The target is a DUF2267 domain-containing protein: MLKEYTKEELWKLYEKLPGELKEAVFSEETADTIFNVCTRNGIEDDRISEIARYVGRVLLGVLPPEDFPEALEKEVKLKKDLAKKVFQEINRFIFYPVKAQLEELYRIEIAPPAKPTKITPPPEEKPPTPSEKDVYRETIE

The starting design is a 76-residue minibinder: QSLAEIIREKIKSYRKRVRERIRRERREAAKEKGGKKEEEELEEEAKIQADLMVEVLIENAKDIIEALLEEAEKNQ

Co-folded model of the target and the binder:
């Protein structure tokens, strides 16, 4: 069950979003993608709008993407296999391109500031460039 | 120019663009299949689909659009 947010709280969440997420929420491309994914899977009725609402909640930081398929199954009444198919496509075309921003957004919302020393170093910043393969290393010398 | 006006114009512009695009695509599809569709039928189909796609855009951002519009009314 999702927590109710006031309109001021929702606006503050939106204002804090990185630009990539702000664009995704108001993107014609996102709306087109949701519609096309749904119709390709045989969903052509008002359930498209319900699915779009849950996509928007993921992008706003109020529904973790890992909970998205269950929301489709329980709230939109999609069969499990259909909810999984829709999620796989939505995740590929909408969530994955902004995965880094989503992961940072949900970590901030889930992890209260109880351990400031652990939060300070972003330990996963290291692997983006120098992989363990040593191929990239030769460019430095 | 207020932020609420910018958002309202974006929704209006999207509706117009999508409706024209759908009408054009459906007309071309009918031609390729050798079918004849009346312009009134193409227009009605485009309106119906465009309304659904606008609803998708709005529902995706529903909570934010509602919060913004309410904020704009307070400031009038």
């Amino acid at each position: 069950m999702l927590k109710e947010y006031t309109k001021e709280e929702l606006w503050k969440l939106y204002e804090k979003l990185p630009g990539e997420l702000k664009e995704a929420v108001f993107s014609e491309e996102t709306a087109d993608t949701i519609f096309n994914v749904c119709t390709r899977n045989g969903i052509e009725d008002d359930r498209i709008s319900e699915i779009a609402r849950y996509v928007g909640r993921v992008l706003l930081g109020v529904l973790p993407p890992e909970d998205f398929p269950e929301a489709l199954e329980k709230e939109v009444k999609l069969k499990k296999d259909l909810a999984k198919k829709v999620f796989q496509e939505i995740n590929r075309f909408i969530f994955y391109p902004v995965k880094a921003q989503l992961e940072e957004l949900y970590r901030i919302e889930i992890a209260p500031p109880a351990k400031p020393t652990k939060i300070t170093p972003p330990p996963e910043e290291k692997p983006p460039t120098p992989s363990e393969k040593d191929v990239y290393r030769e460019t430095i010398e | 120019q207020s932020l609420a006006e910018i958002i309202r114009e974006k929704i209006k512009s999207y509706r117009k663009r999508v409706r024209e695009r759908i009408r054009r695509e459906r007309r071309e599809a009918a031609k390729e299949k050798g079918g004849k569709k009346e312009e009134e039928e193409l227009e009605e189909e485009a309106k119906i689909q465009a309304d659904l796609m606008v609803e998708v855009l709005i529902e995706n951002a529903k909570d934010i659009i509602e919060a913004l519009l309410e904020e704009a009314e307070k400031n009038q």

All structures and binding changes described here are computed predictions, not measurements.

## Asp63 to Ala

Where does the Asp63 to Ala variant land relative to the starting binder?

Far below it in predicted binding. Asp63, on the binder's second helix, rests against target Leu10, and with alanine the binder cannot be placed reliably. Target Arg57 lies nearby, so the lost negative charge may matter.

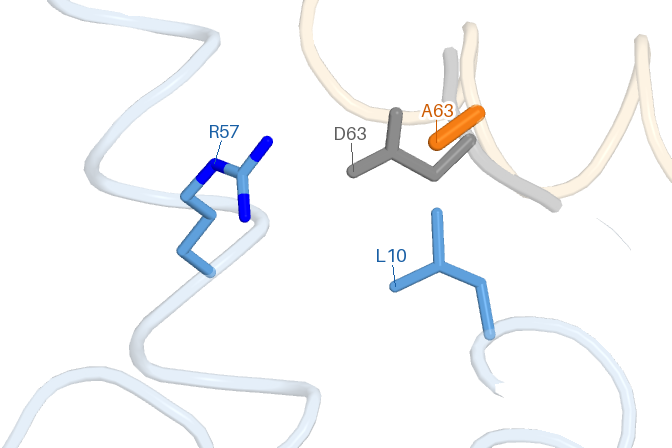
Asp63 to Ala near target Leu10 and Arg57, with the old side chain gray, the new one orange and target residues blue. Each close-up shows one of several predicted models, with close polar atoms joined by dashes; only those that persist from model to model count as bonds in the text.

## Leu57 to Pro

Does Leu57 to Pro weaken or strengthen the binder's grip?

It greatly weakens the predicted grip. Leu57 lies against target Phe26 and Ala31, whereas the variant has no dependable binding position. Proline lacks the backbone NH that helices rely on, so it probably distorts the second helix.

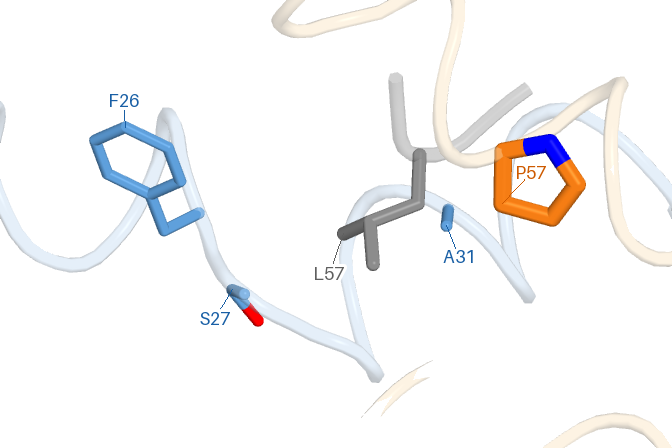
Leu57 to Pro beside target Phe26, Ser27 and Ala31.

## Leu57 to Tyr

I only have budget for variants that improve binding. Does Leu57 to Tyr qualify?

It does: predicted binding rises sharply, making this the incumbent, the design on which further swaps are made. Tyrosine keeps leucine's contacts with target Phe26 and Ala31, reaches Ser27 and Glu28, and hydrogen-bonds to the Phe26 backbone. A broad ring with a polar tip seems to suit this partly polar patch.

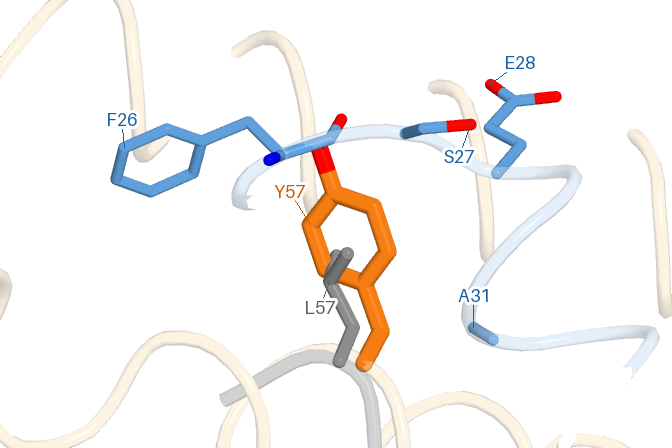
Leu57 to Tyr with target Phe26, Ser27, Glu28 and Ala31.

## Asn60 to Leu

Is the Asn60 to Leu variant expected to keep, gain or lose binding?

It is likely to lose binding. Asn60, midway along the second helix, touches target Ile34 and Ala52; leucine instead meets Val25, Thr30, Ala31 and Val55. These mostly hydrophobic contacts apparently cannot replace what the polar amide provides.

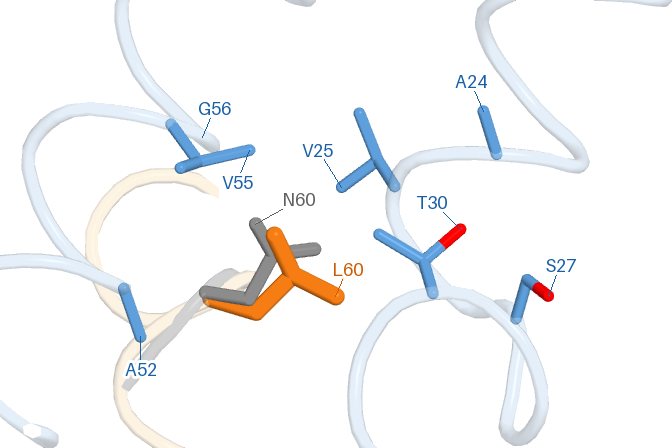
Asn60 to Leu among target Val25, Thr30, Ala52 and Val55.

## Ile64 to Val

If Ile64 to Val were the only difference from the incumbent, would binding stay the same?

No, it is predicted to increase, and the swap is carried forward. Both side chains sit against target Tyr14, Phe26 and Leu60, but valine trades Trp11 for Val25. Binder Ala61, Ala67 and Glu71 gain contacts with target Val25, Leu10 and Trp11, respectively, suggesting that a smaller residue lets the second helix settle closer.

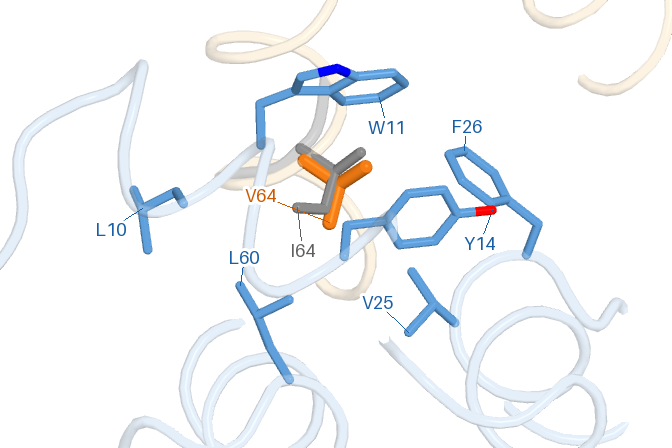
Ile64 to Val among target Trp11, Tyr14, Val25, Phe26 and Leu60.

## Ser13 to Tyr

Does Ser13 to Tyr impair binding?

No, predicted binding is left about intact, but without a gain the incumbent stays. From the first helix, serine and tyrosine alike only graze target Glu28, so the ring finds little to do. Binder Leu52 loses contact with target Phe35 at no evident cost.

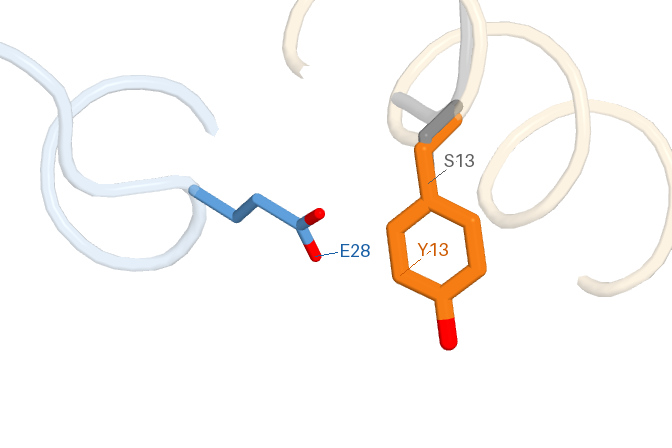
Ser13 to Tyr near target Glu28.

## Asn60 to Leu alongside Val64

Where does Asn60 to Leu land now that the incumbent carries Val64?

Below it in predicted binding. Asn60 now hydrogen-bonds to the backbone of target Val25 and Gly56. Leucine again meets target Val25, Thr30, Ala31 and Val55, but its side chain cannot form those bonds, probably leaving backbone groups without partners.

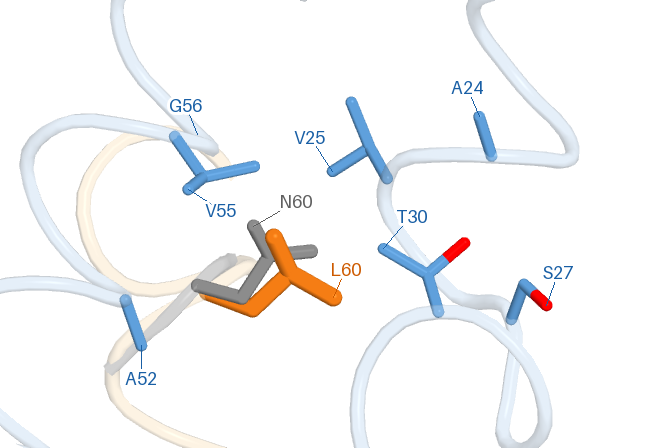
Asn60 to Leu with target Val25, Thr30, Val55 and Gly56.

## Ala67 to Val

Could you tell me whether Ala67 to Val tightens or loosens the grip?

It loosens the modelled grip considerably. Ala67, late in the second helix, nestles against target Lys7, Leu10 and Trp11, while valine retains only Lys7. Binder Glu66 and Glu71 also lose contacts, and binder Lys74 loses its salt bridge to target Glu8, as though the branched side chain props the helix away.

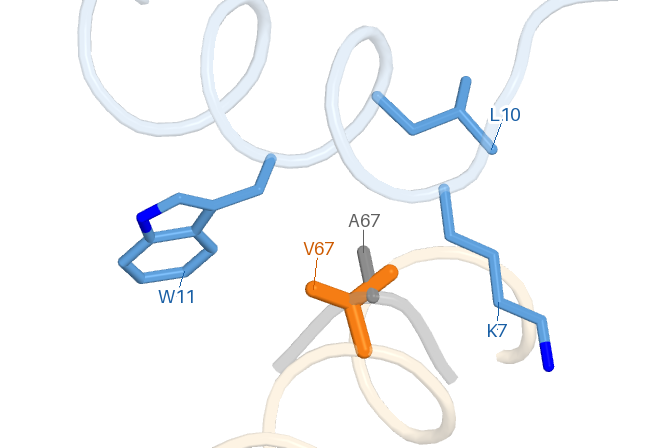
Ala67 to Val beside target Lys7, Leu10 and Trp11.

## Ile48 to Arg with Asn60 to Leu

If I can only pay for improvements, does Ile48 to Arg with Asn60 to Leu qualify?

It doesn't; predicted binding falls steeply. Neither residue at binder position 48 holds a steady target contact, while Leu60 again gives up the backbone hydrogen bonds. Binder Met53 also parts from target Asp32. The loss exceeds that of Asn60 to Leu alone, suggesting that arginine adds a cost.

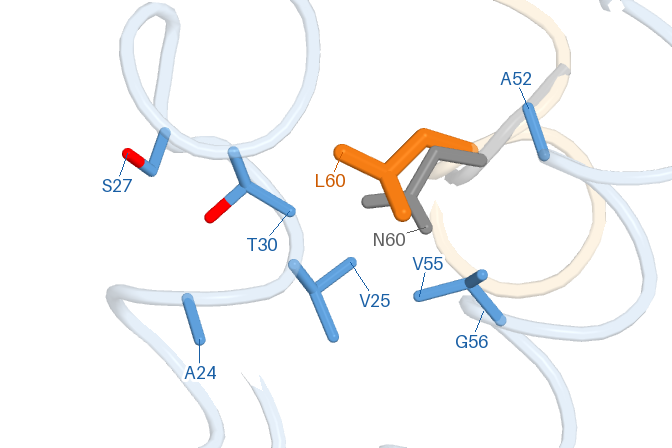
Asn60 to Leu, one of the paired swaps, near target Val25, Thr30, Val55 and Gly56.

## Glu66 to Lys

Should I expect Glu66 to Lys to keep, gain or lose binding?

It is likely to keep it, and the incumbent stands. This second-helix position shifts its contact from target Lys7 to Leu10, while binder Asn60 switches its backbone partners from target Val25 and Gly56 to Ala52. Either charge appears acceptable here.

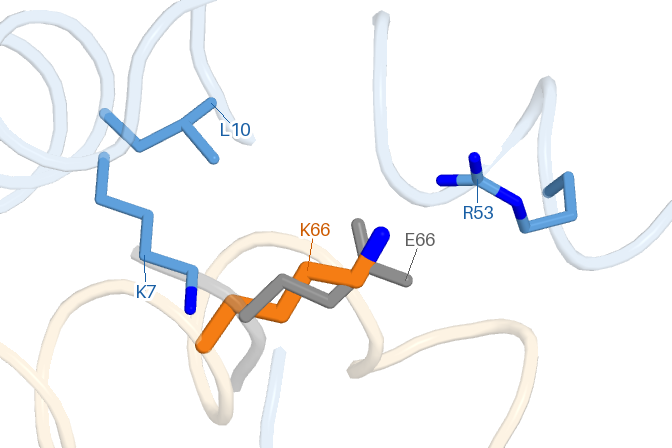
Glu66 to Lys with target Lys7, Leu10 and Arg53.

## Ile48 to Arg

With Ile48 to Arg as the only difference from the incumbent, would binding remain the same?

No, it is expected to decrease. Neither side chain consistently touches the target, so contacts do not explain the result. Isoleucine may help support the binder's own fold.

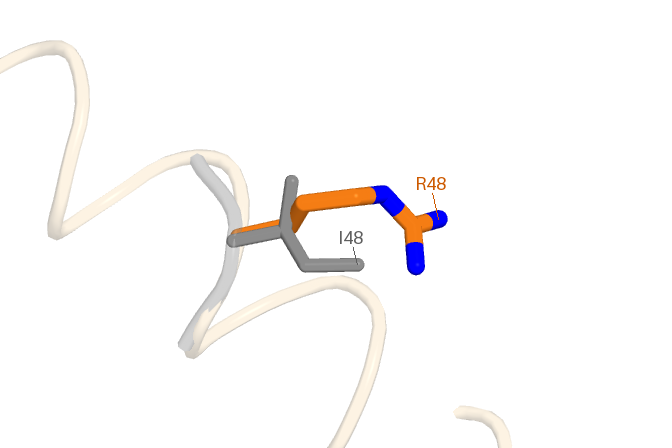
Ile48 to Arg, with no target residue close enough to draw.

## Tyr57 to Ile

Does Tyr57 to Ile impair binding to the target?

Yes, predicted binding is badly impaired. Isoleucine still touches target Phe26 and Ala31, as leucine does in the starting design, but loses Ser27, Glu28 and the hydrogen bond to the Phe26 backbone. Hydrophobic contact alone seems a poor substitute for tyrosine's reach and polarity.

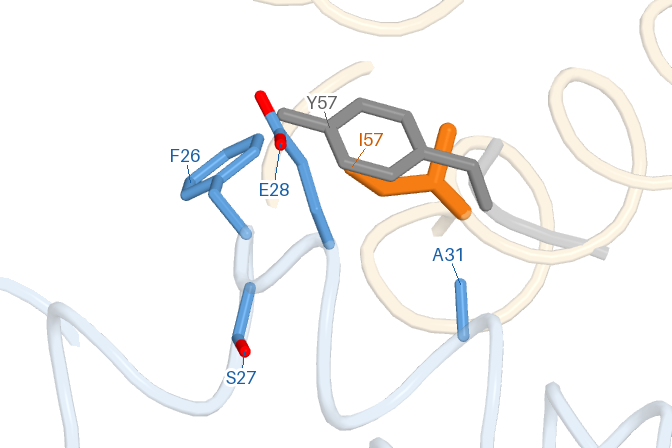
Tyr57 to Ile beside target Phe26, Ser27, Glu28 and Ala31.

## Val56 to Ala with Asn60 to Leu

Where does a variant combining Val56 to Ala and Asn60 to Leu land?

Far below the incumbent in predicted binding. Val56 fits against target Ala31, Ile34 and Ile48, whereas alanine merely brushes target Ile48, Ser49 and Ala52. One helical turn away, binder Leu60 again lacks asparagine's hydrogen bonds. The pair fares worse than the leucine swap alone, so valine's hydrophobic bulk probably matters too.

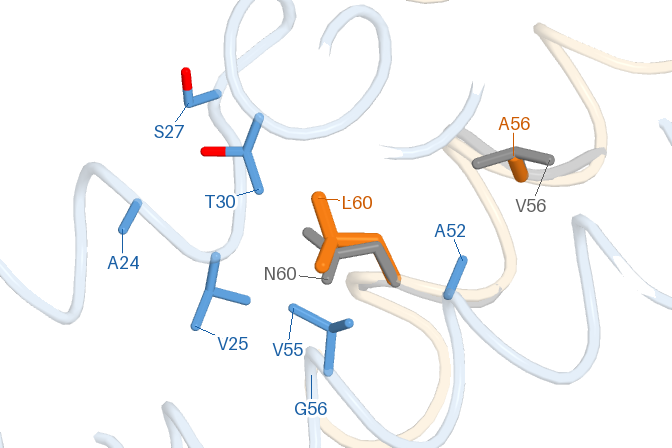
Asn60 to Leu and Val56 to Ala near target Val25, Thr30 and Ala52, with the old binder laid onto the new pose.

## Ala67 to Met

Does Ala67 to Met weaken or strengthen the hold on the target?

It weakens the computed hold greatly. Methionine keeps target Lys7 and Trp11 but loses Leu10. Binder Glu70 gains a salt bridge to target Lys7, while binder Lys74 loses its bridge to target Glu8. Since flexible methionine and branched valine both fare poorly, size is the likely problem.

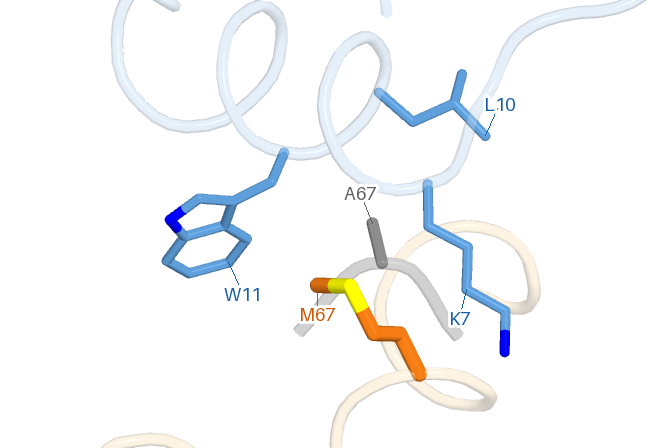
Ala67 to Met with target Lys7, Leu10 and Trp11.

## Arg17 to Lys with Glu73 to Arg

My budget covers only gains in binding. Does Arg17 to Lys with Glu73 to Arg qualify?

It qualifies; predicted binding goes up, and both swaps enter the incumbent. On the first helix, Lys17 preserves arginine's salt bridge to target Glu28. On the second, position 73 has no lasting target contact before or after. Binder Glu55 gains a hydrogen bond to target Ser49, but neither swap can be credited individually.

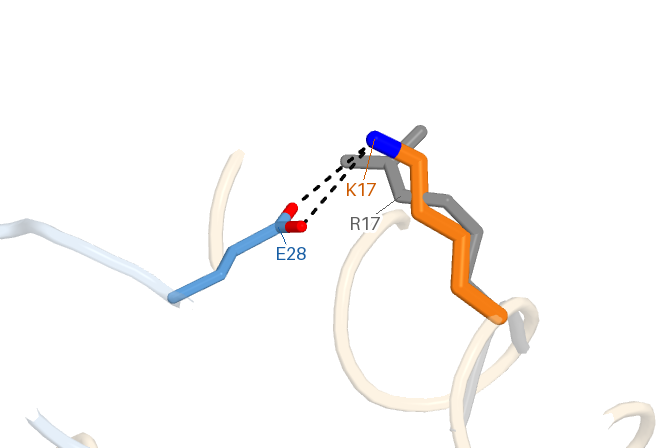
Arg17 to Lys beside target Glu28.

## Glu59 to Gly

Is Glu59 to Gly likely to keep, gain or lose binding?

It is likely to keep it, so the incumbent is unchanged. Glu59, on the second helix, leans on target Ser49; glycine only skims Ser49, Ala52 and Arg53. Binder Glu55 also lets go of target Ser49, while binder Asn60 gains a hydrogen bond to the backbone of target Ala24, which may compensate.

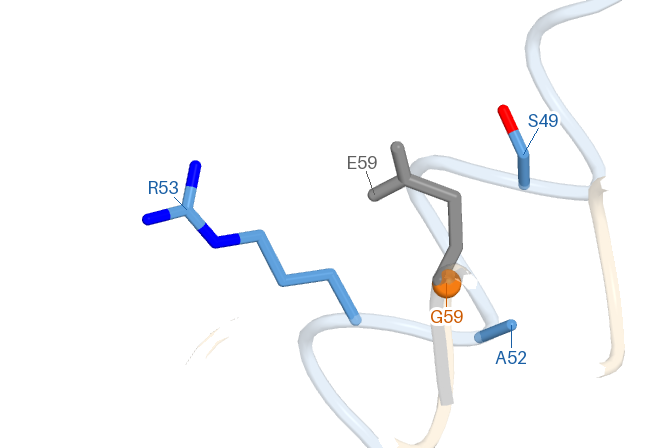
Glu59 to Gly near target Ser49, Ala52 and Arg53, with the old binder overlaid on the new pose.

## Lys17 to Arg with Glu59 to Gly

If Lys17 to Arg and Glu59 to Gly were the only differences from the incumbent, would binding remain the same?

Yes, it is predicted to stay about level, and neither swap is kept. Arg17 maintains the salt bridge to target Glu28, and Gly59 again makes little contact with target Ser49. Either positive residue seems to serve at binder position 17. That hints at a role for Arg73 in the earlier gain, though no variant tests it alone.

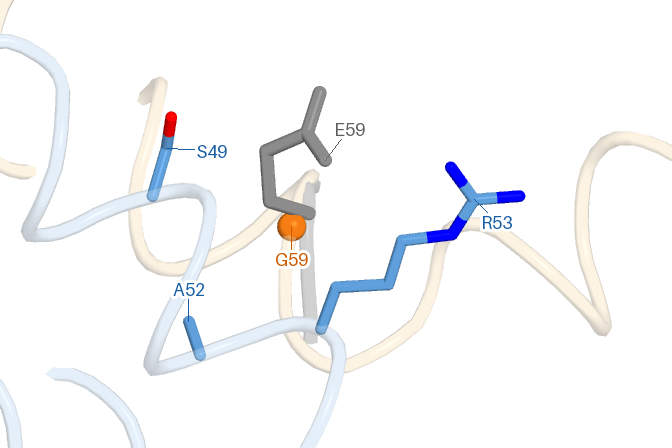
Glu59 to Gly, from the paired variant, with target Ser49, Ala52 and Arg53.

## Ile7 to Asp with Glu55 to Ser

Do Ile7 to Asp and Glu55 to Ser together impair binding?

Yes, modelled binding suffers severely. Asp7, on the first helix, touches target Phe26 as isoleucine does. Ser55 keeps glutamate's hydrogen bond to target Ser49 but loses the close packing. A charge against a hydrophobic ring is a plausible cause, although the two effects cannot be separated.

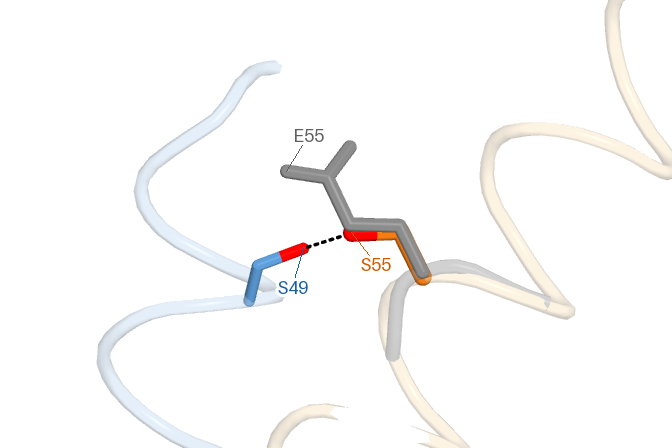
Glu55 to Ser beside target Ser49, with the old binder laid onto the new pose.

## Ala61 to Trp

Where does the Ala61 to Trp variant land relative to the incumbent?

Far below it in predicted binding. Ala61 tucks against target Val25 and Phe26, and with tryptophan no reliable arrangement of the complex emerges. The large ring probably has no room between the second helix and the target.

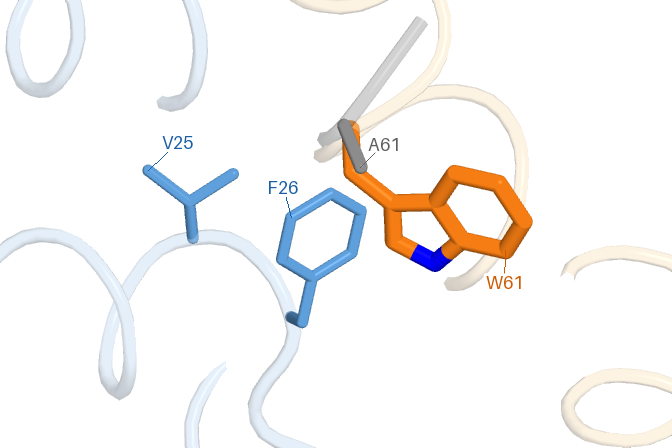
Ala61 to Trp beside target Val25 and Phe26.

## What the target wants

The best design carries Arg17 to Lys, Leu57 to Tyr, Ile64 to Val and Glu73 to Arg. It is predicted to bind far better than the start, with a confidently modelled interface.

Its sequence is: QSLAEIIREKIKSYRKKVRERIRRERREAAKEKGGKKEEEELEEEAKIQADLMVEVYIENAKDVIEALLEEARKNQ

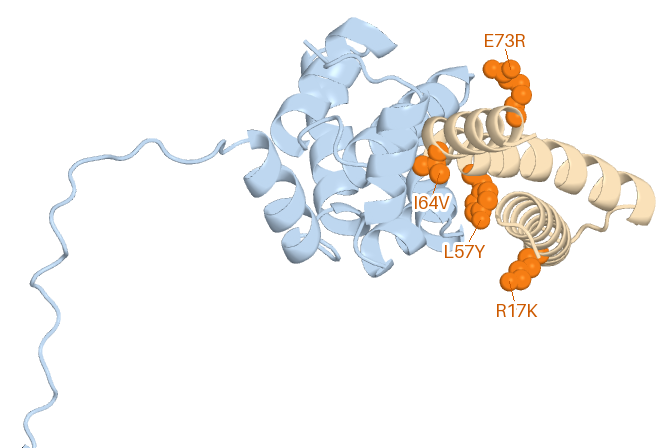
The final complex, with the target pale blue, the binder pale orange and side chains that differ from the start as orange spheres.

The predictions favor a second helix that combines close packing with hydrogen bonds to the target's backbone. On the binder, that means tyrosine at 57, asparagine at 60, compact hydrophobic valines at 56 and 64, and alanines at 61 and 67, where space appears tight. They also favor keeping binder Asp63, which forms salt bridges with target Arg53 and Arg57 in the final design.

On the first helix, they favor a positive residue at 17 facing target Glu28 and, less certainly, a hydrophobic one at 7 against target Phe26. Binder positions 13, 59 and 66 tolerate the swaps tried. The predictions argue against proline or aliphatic residues at 57, leucine at 60, added bulk at 61 or 67, and arginine at 48, even though that position makes no steady contact with the target.